User: The target is a STAS domain-containing protein from Sulfitobacter, possibly just one domain of it.

Target sequence: MTCKIMLSDRLHSGKADDLIRLLAQKSGQDITIDGLKVLSVGARAAEILLRFQRFCLSSGHVFQIEASPDFVDDLRLMGMAEALLGGEQPL

Starting nanobody, numbered sequentially: QVQLVESGGGLVQAGGSLRLSCAASRRNSGFPYMAWFRQAPGKEREFVAKILVFLDETTYGDSVKGRFTISRDNAEYLVYLQMDSLKPEDTAVYYCAAVKSGSDGYYAGDYDYWGQGTQVTVSS

This is the structural model for those sequences.
């Protein structure tokens, strides 16, 4: 069963704790992140998502992000678009 | 089906050190938090330390802060509790615990999986 997590429109450093709690609550299952309304993402939030992705994949779970164009653009500026948006299957 | 197994307990003199280990029976079990609790005779289980696995963020109970360190080994999927400056009041059965999802709490009732416990005895 895939769990869908809705992101807020602005993921700046002030949202990091809320993001961490939300992701931790949903761990141990297949995850789809709904980032279609995201207007901006900061470096800390992107790092949290990358670390959580690695955790999901190492646990044998799917991790995917449905990203808005603005979300994709911010991730590309940080060099994280391929890692986060490539959509890998559990090993 | 997940099993947690503690090891490393024993008898140690006050001021000494001991390191406990906790292994999950399934590697990469997906736990967001792992924790150590302890229970002295006649007392309720007491929170000792927890770690948020995907970020390695740690939290300690007041009675052990500065003396105990929780850590993990990514390659071996083990969680450790390094206990330094041990006191007789640290004598207890130490339990490893894990949350599958949900709470990041300080109470034993917030944890879903438990090990069998390992005895630590600190002599004066």
């Amino acid at each position: 069963m895939t769990c869908k997590i809705m992101l807020s429109d602005r993921l700046h450093s002030g949202k990091a704790d809320d993001l961490i709690r939300l992701l931790a609550q949903k761990s141990g299952q297949d995850i789809t992140i709904d980032g279609l309304k995201v207007l901006s993402v900061g470096a800390r939030a992107a790092e949290i998502l990358l670390r959580f992705q690695r955790f999901c994949l190492s646990s044998g779970h799917v991790f995917q992000i449905e990203a808005s164009p603005d979300f994709v653009d911010d991730l590309r500026l940080m060099g994280m678009a391929e890692a986060l948006l490539g959509g890998e299957q559990p090993l | 089906q997940v099993q947690l197994v503690e090891s490393g307990g024993g008898l140690v003199q006050a001021g000494g050190s001991l390191r406990l280990s906790c292994a999950a029976s399934r590697r990469n079990s997906g736990f967001p938090y792992m924790a150590w609790f302890r229970q002295a005779p006649g007392k309720e289980r007491e929170f000792v330390a927890k770690i948020l696995v995907f970020l390695d963020e740690t939290t300690y109970g007041d009675s052990v802060k500065g003396r105990f360190t929780i850590s993990r080994d990514n390659a071996e999927y083990l969680v450790y509790l390094q206990m330094d400056s041990l006191k007789p009041e640290d004598t207890a059965v130490y339990y490893c615990a894990a949350v599958k999802s949900g709470s990041d709490g300080y109470y034993a009732g917030d944890y879903d999986y438990w090990g069998q416990g390992t005895q630590v005895t600190v002599s004066s």

Expert: All structures and binding outcomes here are computational estimates, and none has been measured.

User: The first candidate is N28->V + P32->V + F54->R. In the binder's CDR1, N28 touches target S58 and S59, hydrogen-bonding to the S58 backbone, and P32 rests on target A24 and S27. In CDR2, F54 lies against target A24, R51, F52 and F55. What happens?

Expert: Predicted binding is greatly reduced, and no reliable pose emerges. Putting a charge into a largely hydrophobic site, beside target R51, is a plausible cause, but the three changes cannot be separated.

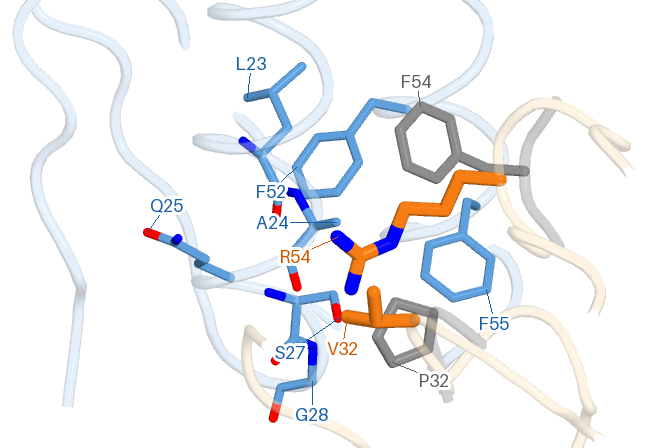
F54->R and P32->V overlaid on the earlier pose near target A24, S27, F52 and F55, with old side chains gray, new ones orange and target residues blue. Here and below, any dashes link polar atoms that lie close in one sampled model; a bond that most other predictions lack is treated as absent in the text.

User: What about N28->Y + G102->T + D104->R? Besides N28, this alters CDR3, where G102 grazes target A24 and Q25, and D104 grazes target R21.

Expert: The calculation disfavors it and cannot place the binder with confidence. Tyrosine may not reproduce the N28 hydrogen bond, threonine may crowd the loop, and arginine could repel target R21.

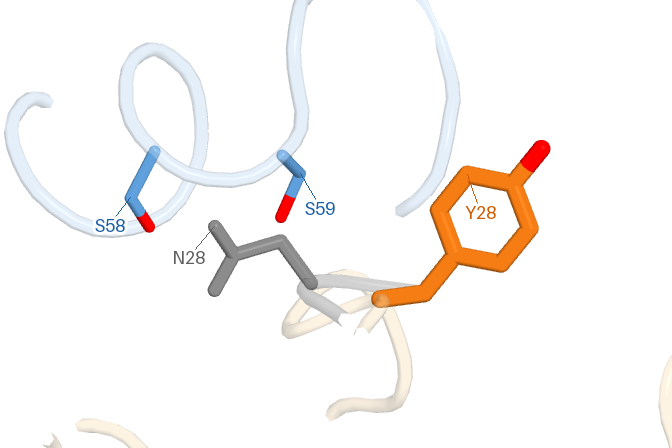
N28->Y superimposed on the earlier pose beside target S58 and S59.

User: And F54->K + G102->S + D104->P, at the aromatic contact and the same two light CDR3 contacts?

Expert: The predicted effect is strongly negative, with no dependable binding mode. Lysine probably suits the target's phenylalanines poorly, though the CDR3 changes could also distort their loop.

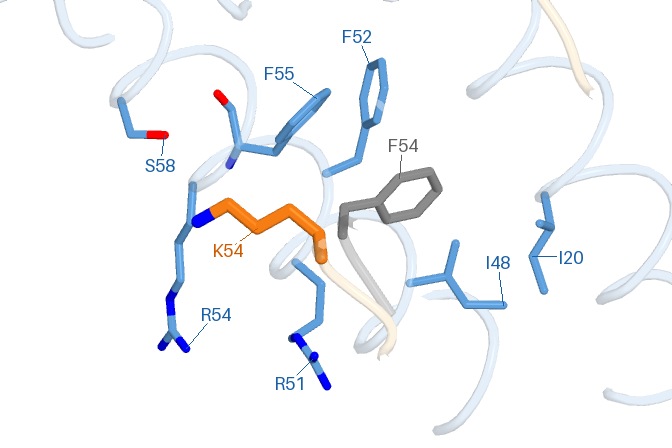
F54->K laid onto the earlier pose near target R51, F52 and F55.

User: L52->R + F54->I + L55->I is all in CDR2. Binder L52 brushes target I20, while L55 sits against target I20 and R51. How does it fare?

Expert: The modelled interface deteriorates sharply, leaving the pose uncertain. The isoleucines stay hydrophobic but may have the wrong shape, and arginine brings charge near target I20. The starting sequence remains the working design.

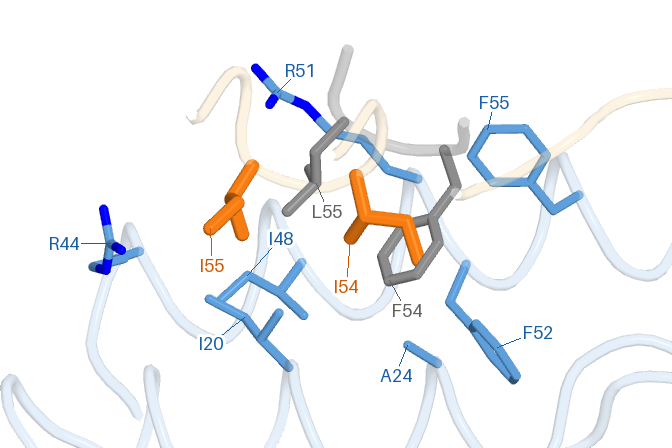
F54->I and L55->I with target I20, I48, R51, F52 and F55.

User: What does P32->L do alone, where the proline meets target A24 and S27?

Expert: Predicted binding is improved, and this becomes the working design. Leucine keeps both contacts. Binder S101 now meets target S27, and G102 forms a backbone-to-backbone hydrogen bond with target A24. Meanwhile N28 loses its hydrogen bond and F54 its contact with target A24. Replacing the rigid proline may let the loops settle differently.

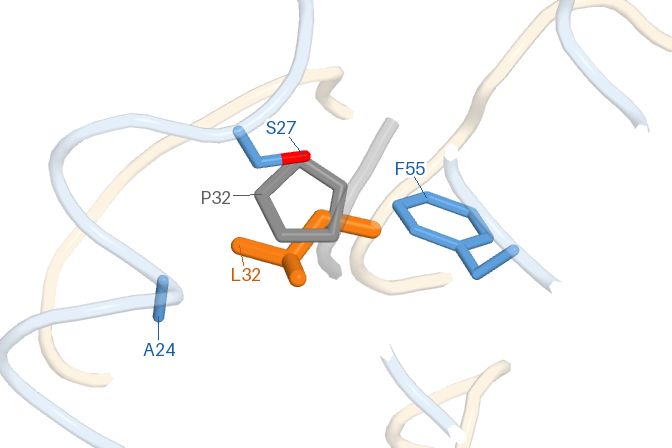
P32->L beside target A24, S27 and F55.

User: Next is L55->Y + D56->E + S103->H. Binder L55 now contacts target I20, I48 and R51. D56 only skims target R51, and S103 in CDR3 skims target R21 and Q25.

Expert: This candidate is disfavored by the calculation. Y55 keeps leucine's contacts and hydrogen-bonds to target R44, E56 stays peripheral, and H103 finds no stable partner. F54 regains target A24, but the salt bridge from binder E57 to target R44 disappears, as do the new S101 and G102 contacts. Those losses may outweigh the gains.

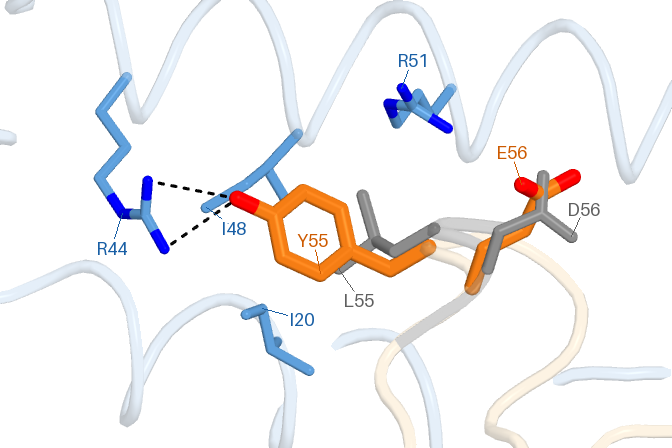
L55->Y and D56->E near target I20, R44, I48 and R51.

User: How about F31->L + L32->M + L55->D? Binder F31, in CDR1, lightly touches target F55. L32 rests on target A24 and S27, and L55 on target I20, I48 and R51.

Expert: Predicted binding is much reduced, with no trustworthy pose. Aspartate against two target isoleucines is probably costly despite the nearby arginine, although the CDR1 changes may contribute.

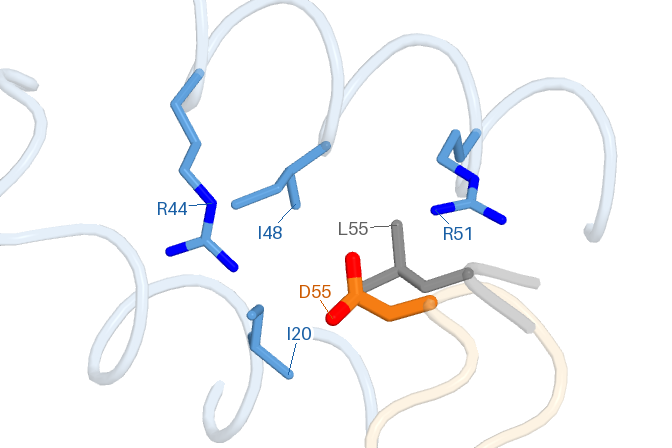
L55->D among target I20, R44, I48 and R51.

User: And L32->M by itself, against target A24 and S27?

Expert: The predicted effect is negative. Methionine keeps both contacts and also reaches target F55, so the contacts do not explain the decline. Its flexible chain may cost more to hold in place.

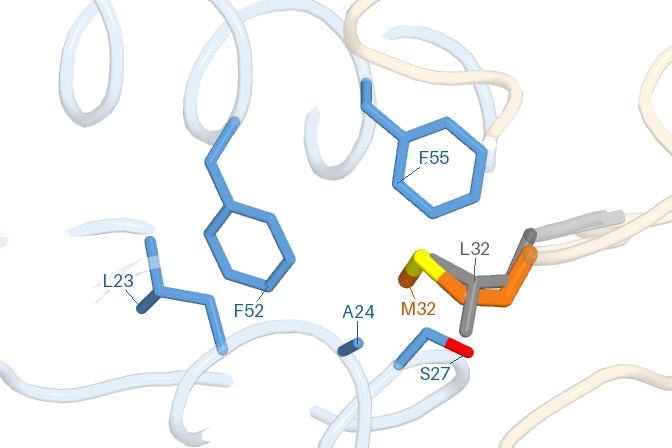
L32->M with target A24, S27, F52 and F55.

User: What about L32->V at that same spot?

Expert: The modelled interface improves, and V32 enters the working design. Valine touches target A24, S27 and F55, just as methionine does, so a compact, branched shape may be what matters. It also suggests that valine was not the problem in the first candidate.

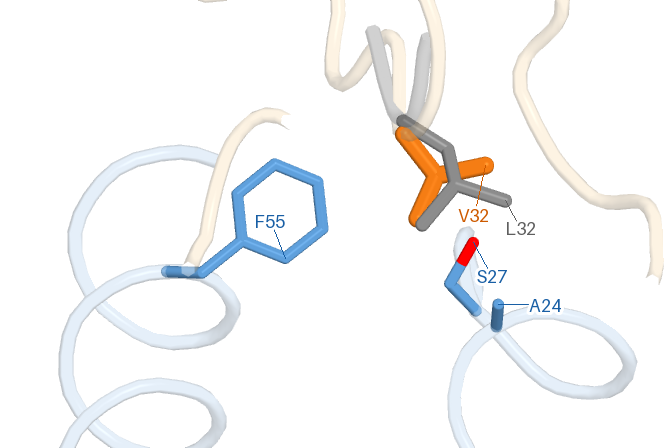
L32->V beside target A24, S27 and F55.

User: S103->E replaces the serine that skims target R21 and Q25. What is the result?

Expert: Predicted binding is essentially unchanged, so serine stays. Glutamate lies against both residues, forming a salt bridge with target R21 and a hydrogen bond with target Q25. The cost of desolvating and ordering it may cancel those gains.

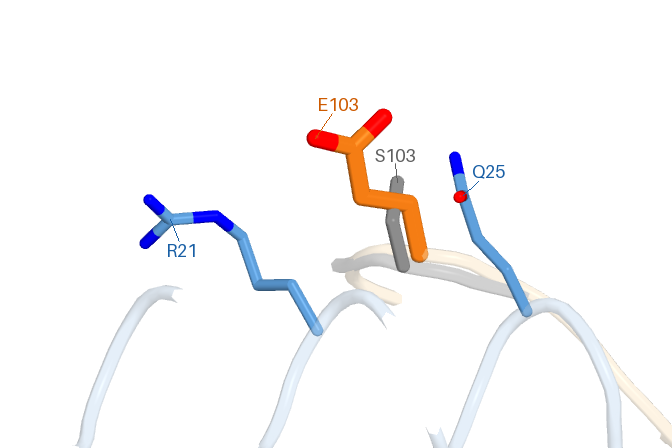
S103->E with target R21 and Q25.

User: In the working design, binder D56 forms a salt bridge with target R51. What does D56->A do?

Expert: The predicted effect is about neutral, and the change is not kept. Alanine makes no lasting target contact. The bridge, which comes and goes between models, apparently adds little.

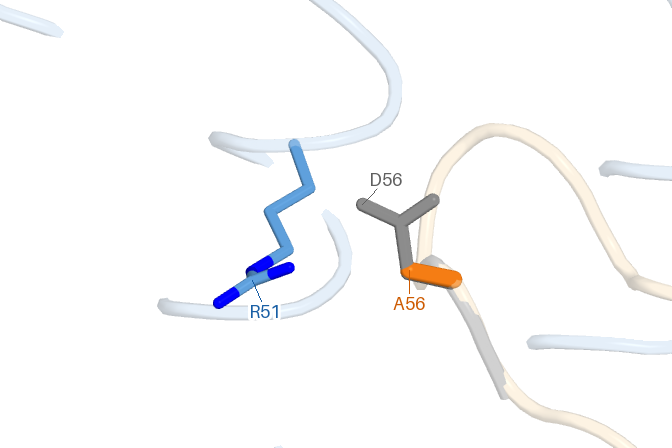
D56->A beside target R51.

User: And F54->Q? The phenylalanine contacts target R51, F52 and F55, and there is a backbone hydrogen bond with R51.

Expert: The calculation strongly disfavors it and yields no convincing pose. This change isolates position 54, and polar glutamine presumably cannot replace a ring nestled against the target's aromatics. Losing that ring could also explain the earlier arginine, lysine and isoleucine results.

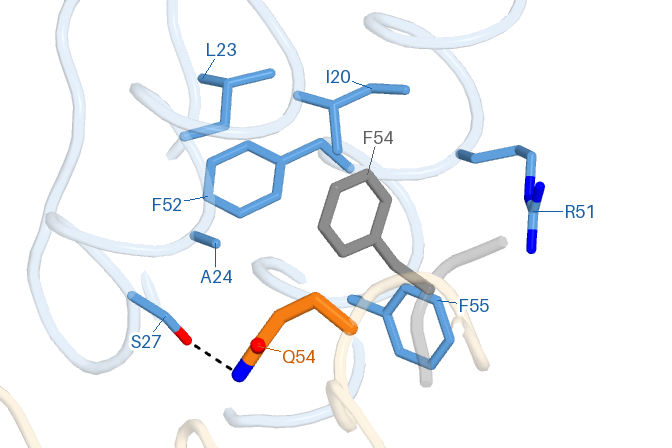
F54->Q amid target L23, A24, R51, F52 and F55.

User: Consider Y33->F + M34->R + S103->D. In CDR1, Y33 grazes target A24 and M34 has no steady contact. S103 still skims target R21 and Q25.

Expert: Predicted binding is improved, and all three join the working design. F33 remains marginal and R34 has no stable target partner. D103 forms a salt bridge with target R21 and a hydrogen bond with target Q25. G102 gains a backbone-to-backbone bond with target Q25, and framework E76 meets target F55. Aspartate may hold CDR3 closer than glutamate does, but the CDR1 changes could act indirectly, so none earns sole credit.

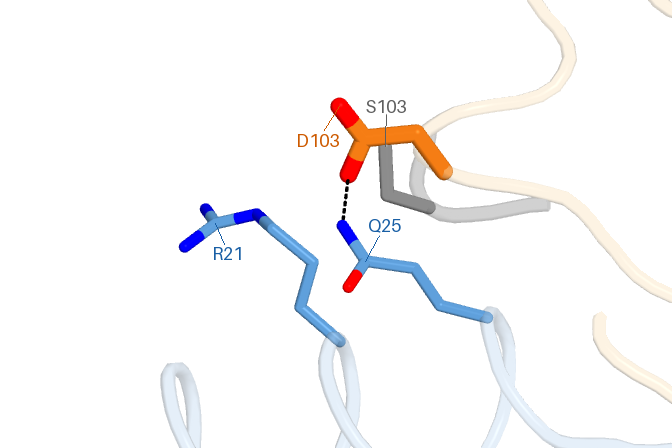
S103->D with target R21 and Q25.

User: What happens with V53->I, where the CDR2 valine rests on target F55?

Expert: The modelled interface holds roughly level, and valine stays. Isoleucine keeps the contact, while the L55 backbone bond to target R51 and the D103 salt bridge drop out. The extra carbon seems tolerated, without net benefit.

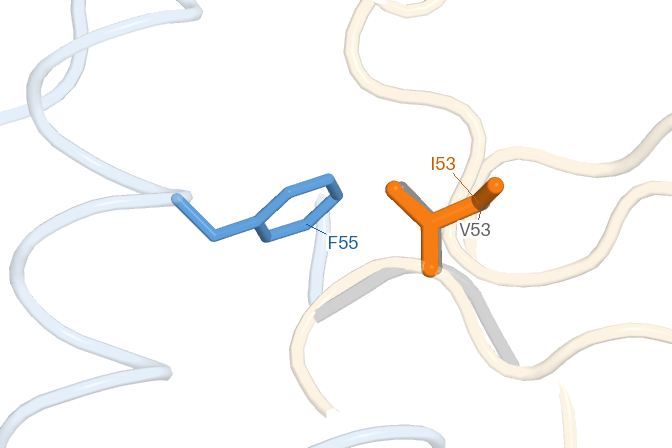
V53->I against target F55.

User: How does V32->L + K100->Y + G105->L fare? V32 touches target A24, S27 and F55. In CDR3, K100 has a backbone hydrogen bond with target S27, and G105 has no regular contact.

Expert: The predicted effect is severely negative. L32 adds target F52, Y100 keeps the backbone bond, and L105 gains no steady partner. Binder G30, F33 and S101 pick up contacts, but G102 and D103 lose their hydrogen bonds to target Q25, and L55 its bond to target R51. Leucine already trailed valine at 32, and the bulkier CDR3 residues may reshape that loop.

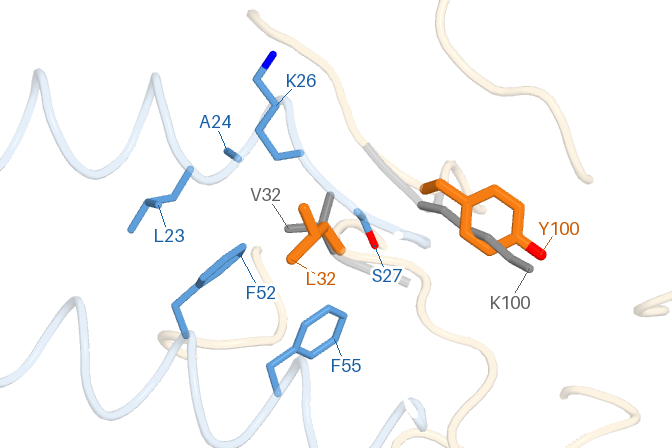
V32->L and K100->Y near target A24, S27, F52 and F55.

User: And L55->Y + D56->F + D103->Q? L55 contacts target I20, I48 and R51, D56 now just brushes target R51, and D103 bonds to target R21 and Q25.

Expert: Predicted binding is reduced. Y55 again hydrogen-bonds to target R44, F56 lies on target R51, and F54 gains contacts, but Q103 only grazes its neighbors. The E76 contact and the G102 bond to target Q25 vanish. Binder E57 loses target R44 and approaches the like-charged target D17. Both Y55 candidates lose this salt bridge, hinting that tyrosine displaces E57.

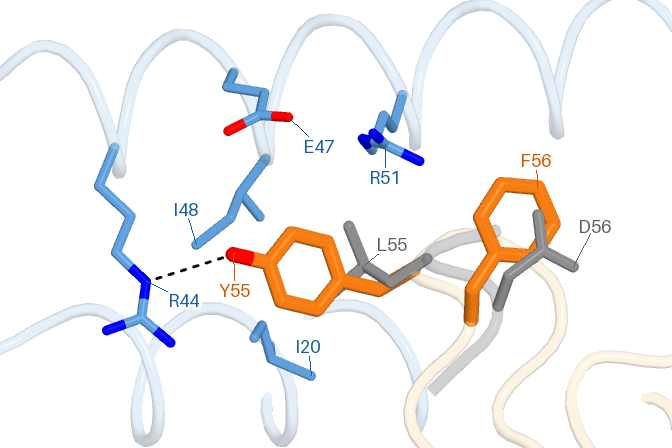
L55->Y and D56->F near target I20, R44, I48 and R51.

User: What about L52->W? This binder leucine lightly touches target I20 and A24.

Expert: The modelled interface deteriorates badly. Tryptophan presses on target I20, and D103 gains packing against target Q25, but V32 loses target S27 and F55, and L55 loses target I48. The large ring probably wedges the surfaces apart.

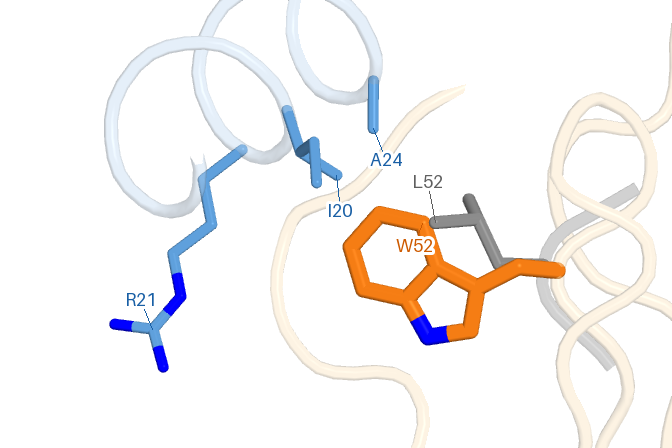
L52->W beside target I20, R21 and A24.

User: Which design comes out best overall?

Expert: The one carrying P32->V + Y33->F + M34->R + S103->D. Its predicted binding is greatly improved over the start, and its interface is confidently modelled.

Final sequence: QVQLVESGGGLVQAGGSLRLSCAASRRNSGFVFRAWFRQAPGKEREFVAKILVFLDETTYGDSVKGRFTISRDNAEYLVYLQMDSLKPEDTAVYYCAAVKSGDDGYYAGDYDYWGQGTQVTVSS

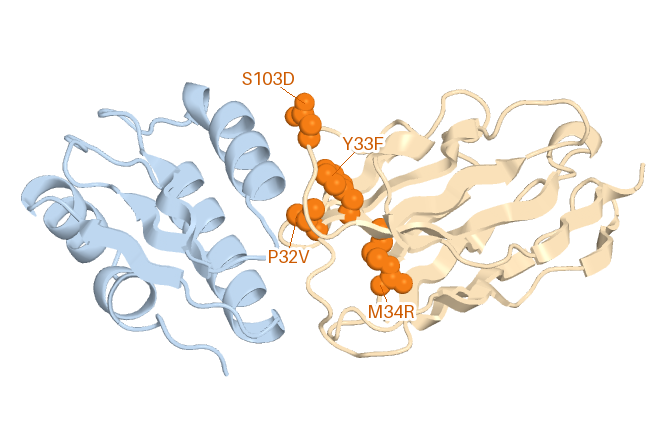
The whole final complex, with the target pale blue, the binder pale orange and side chains that differ from the start as orange spheres.

User: So what does this target want from a binder?

Expert: The predictions favor a hydrophobic center on the target's helices. Binder F54 supplies an aromatic ring against target L23, R51, F52 and F55, and every candidate replacing it fares far worse. Compact V32 suits target A24, S27 and F55, while valine or isoleucine at binder 53 covers target F55. Binder L55 fits target I20, I48 and R51, though its replacements appear only in combinations.

Around that center, the favored design pairs binder E57 with target R44, and D103 with target R21 and Q25. CDR3 also makes backbone hydrogen bonds to target A24, Q25 and S27.

The calculations argue against polar or charged residues at binder 54, methionine at 32 and tryptophan at 52. Less certainly, they disfavor tyrosine or aspartate at binder 55 and added bulk at 100 and 105. An extra salt bridge alone is no guarantee, since adding one at 103 or removing one at 56 leaves predicted binding about the same.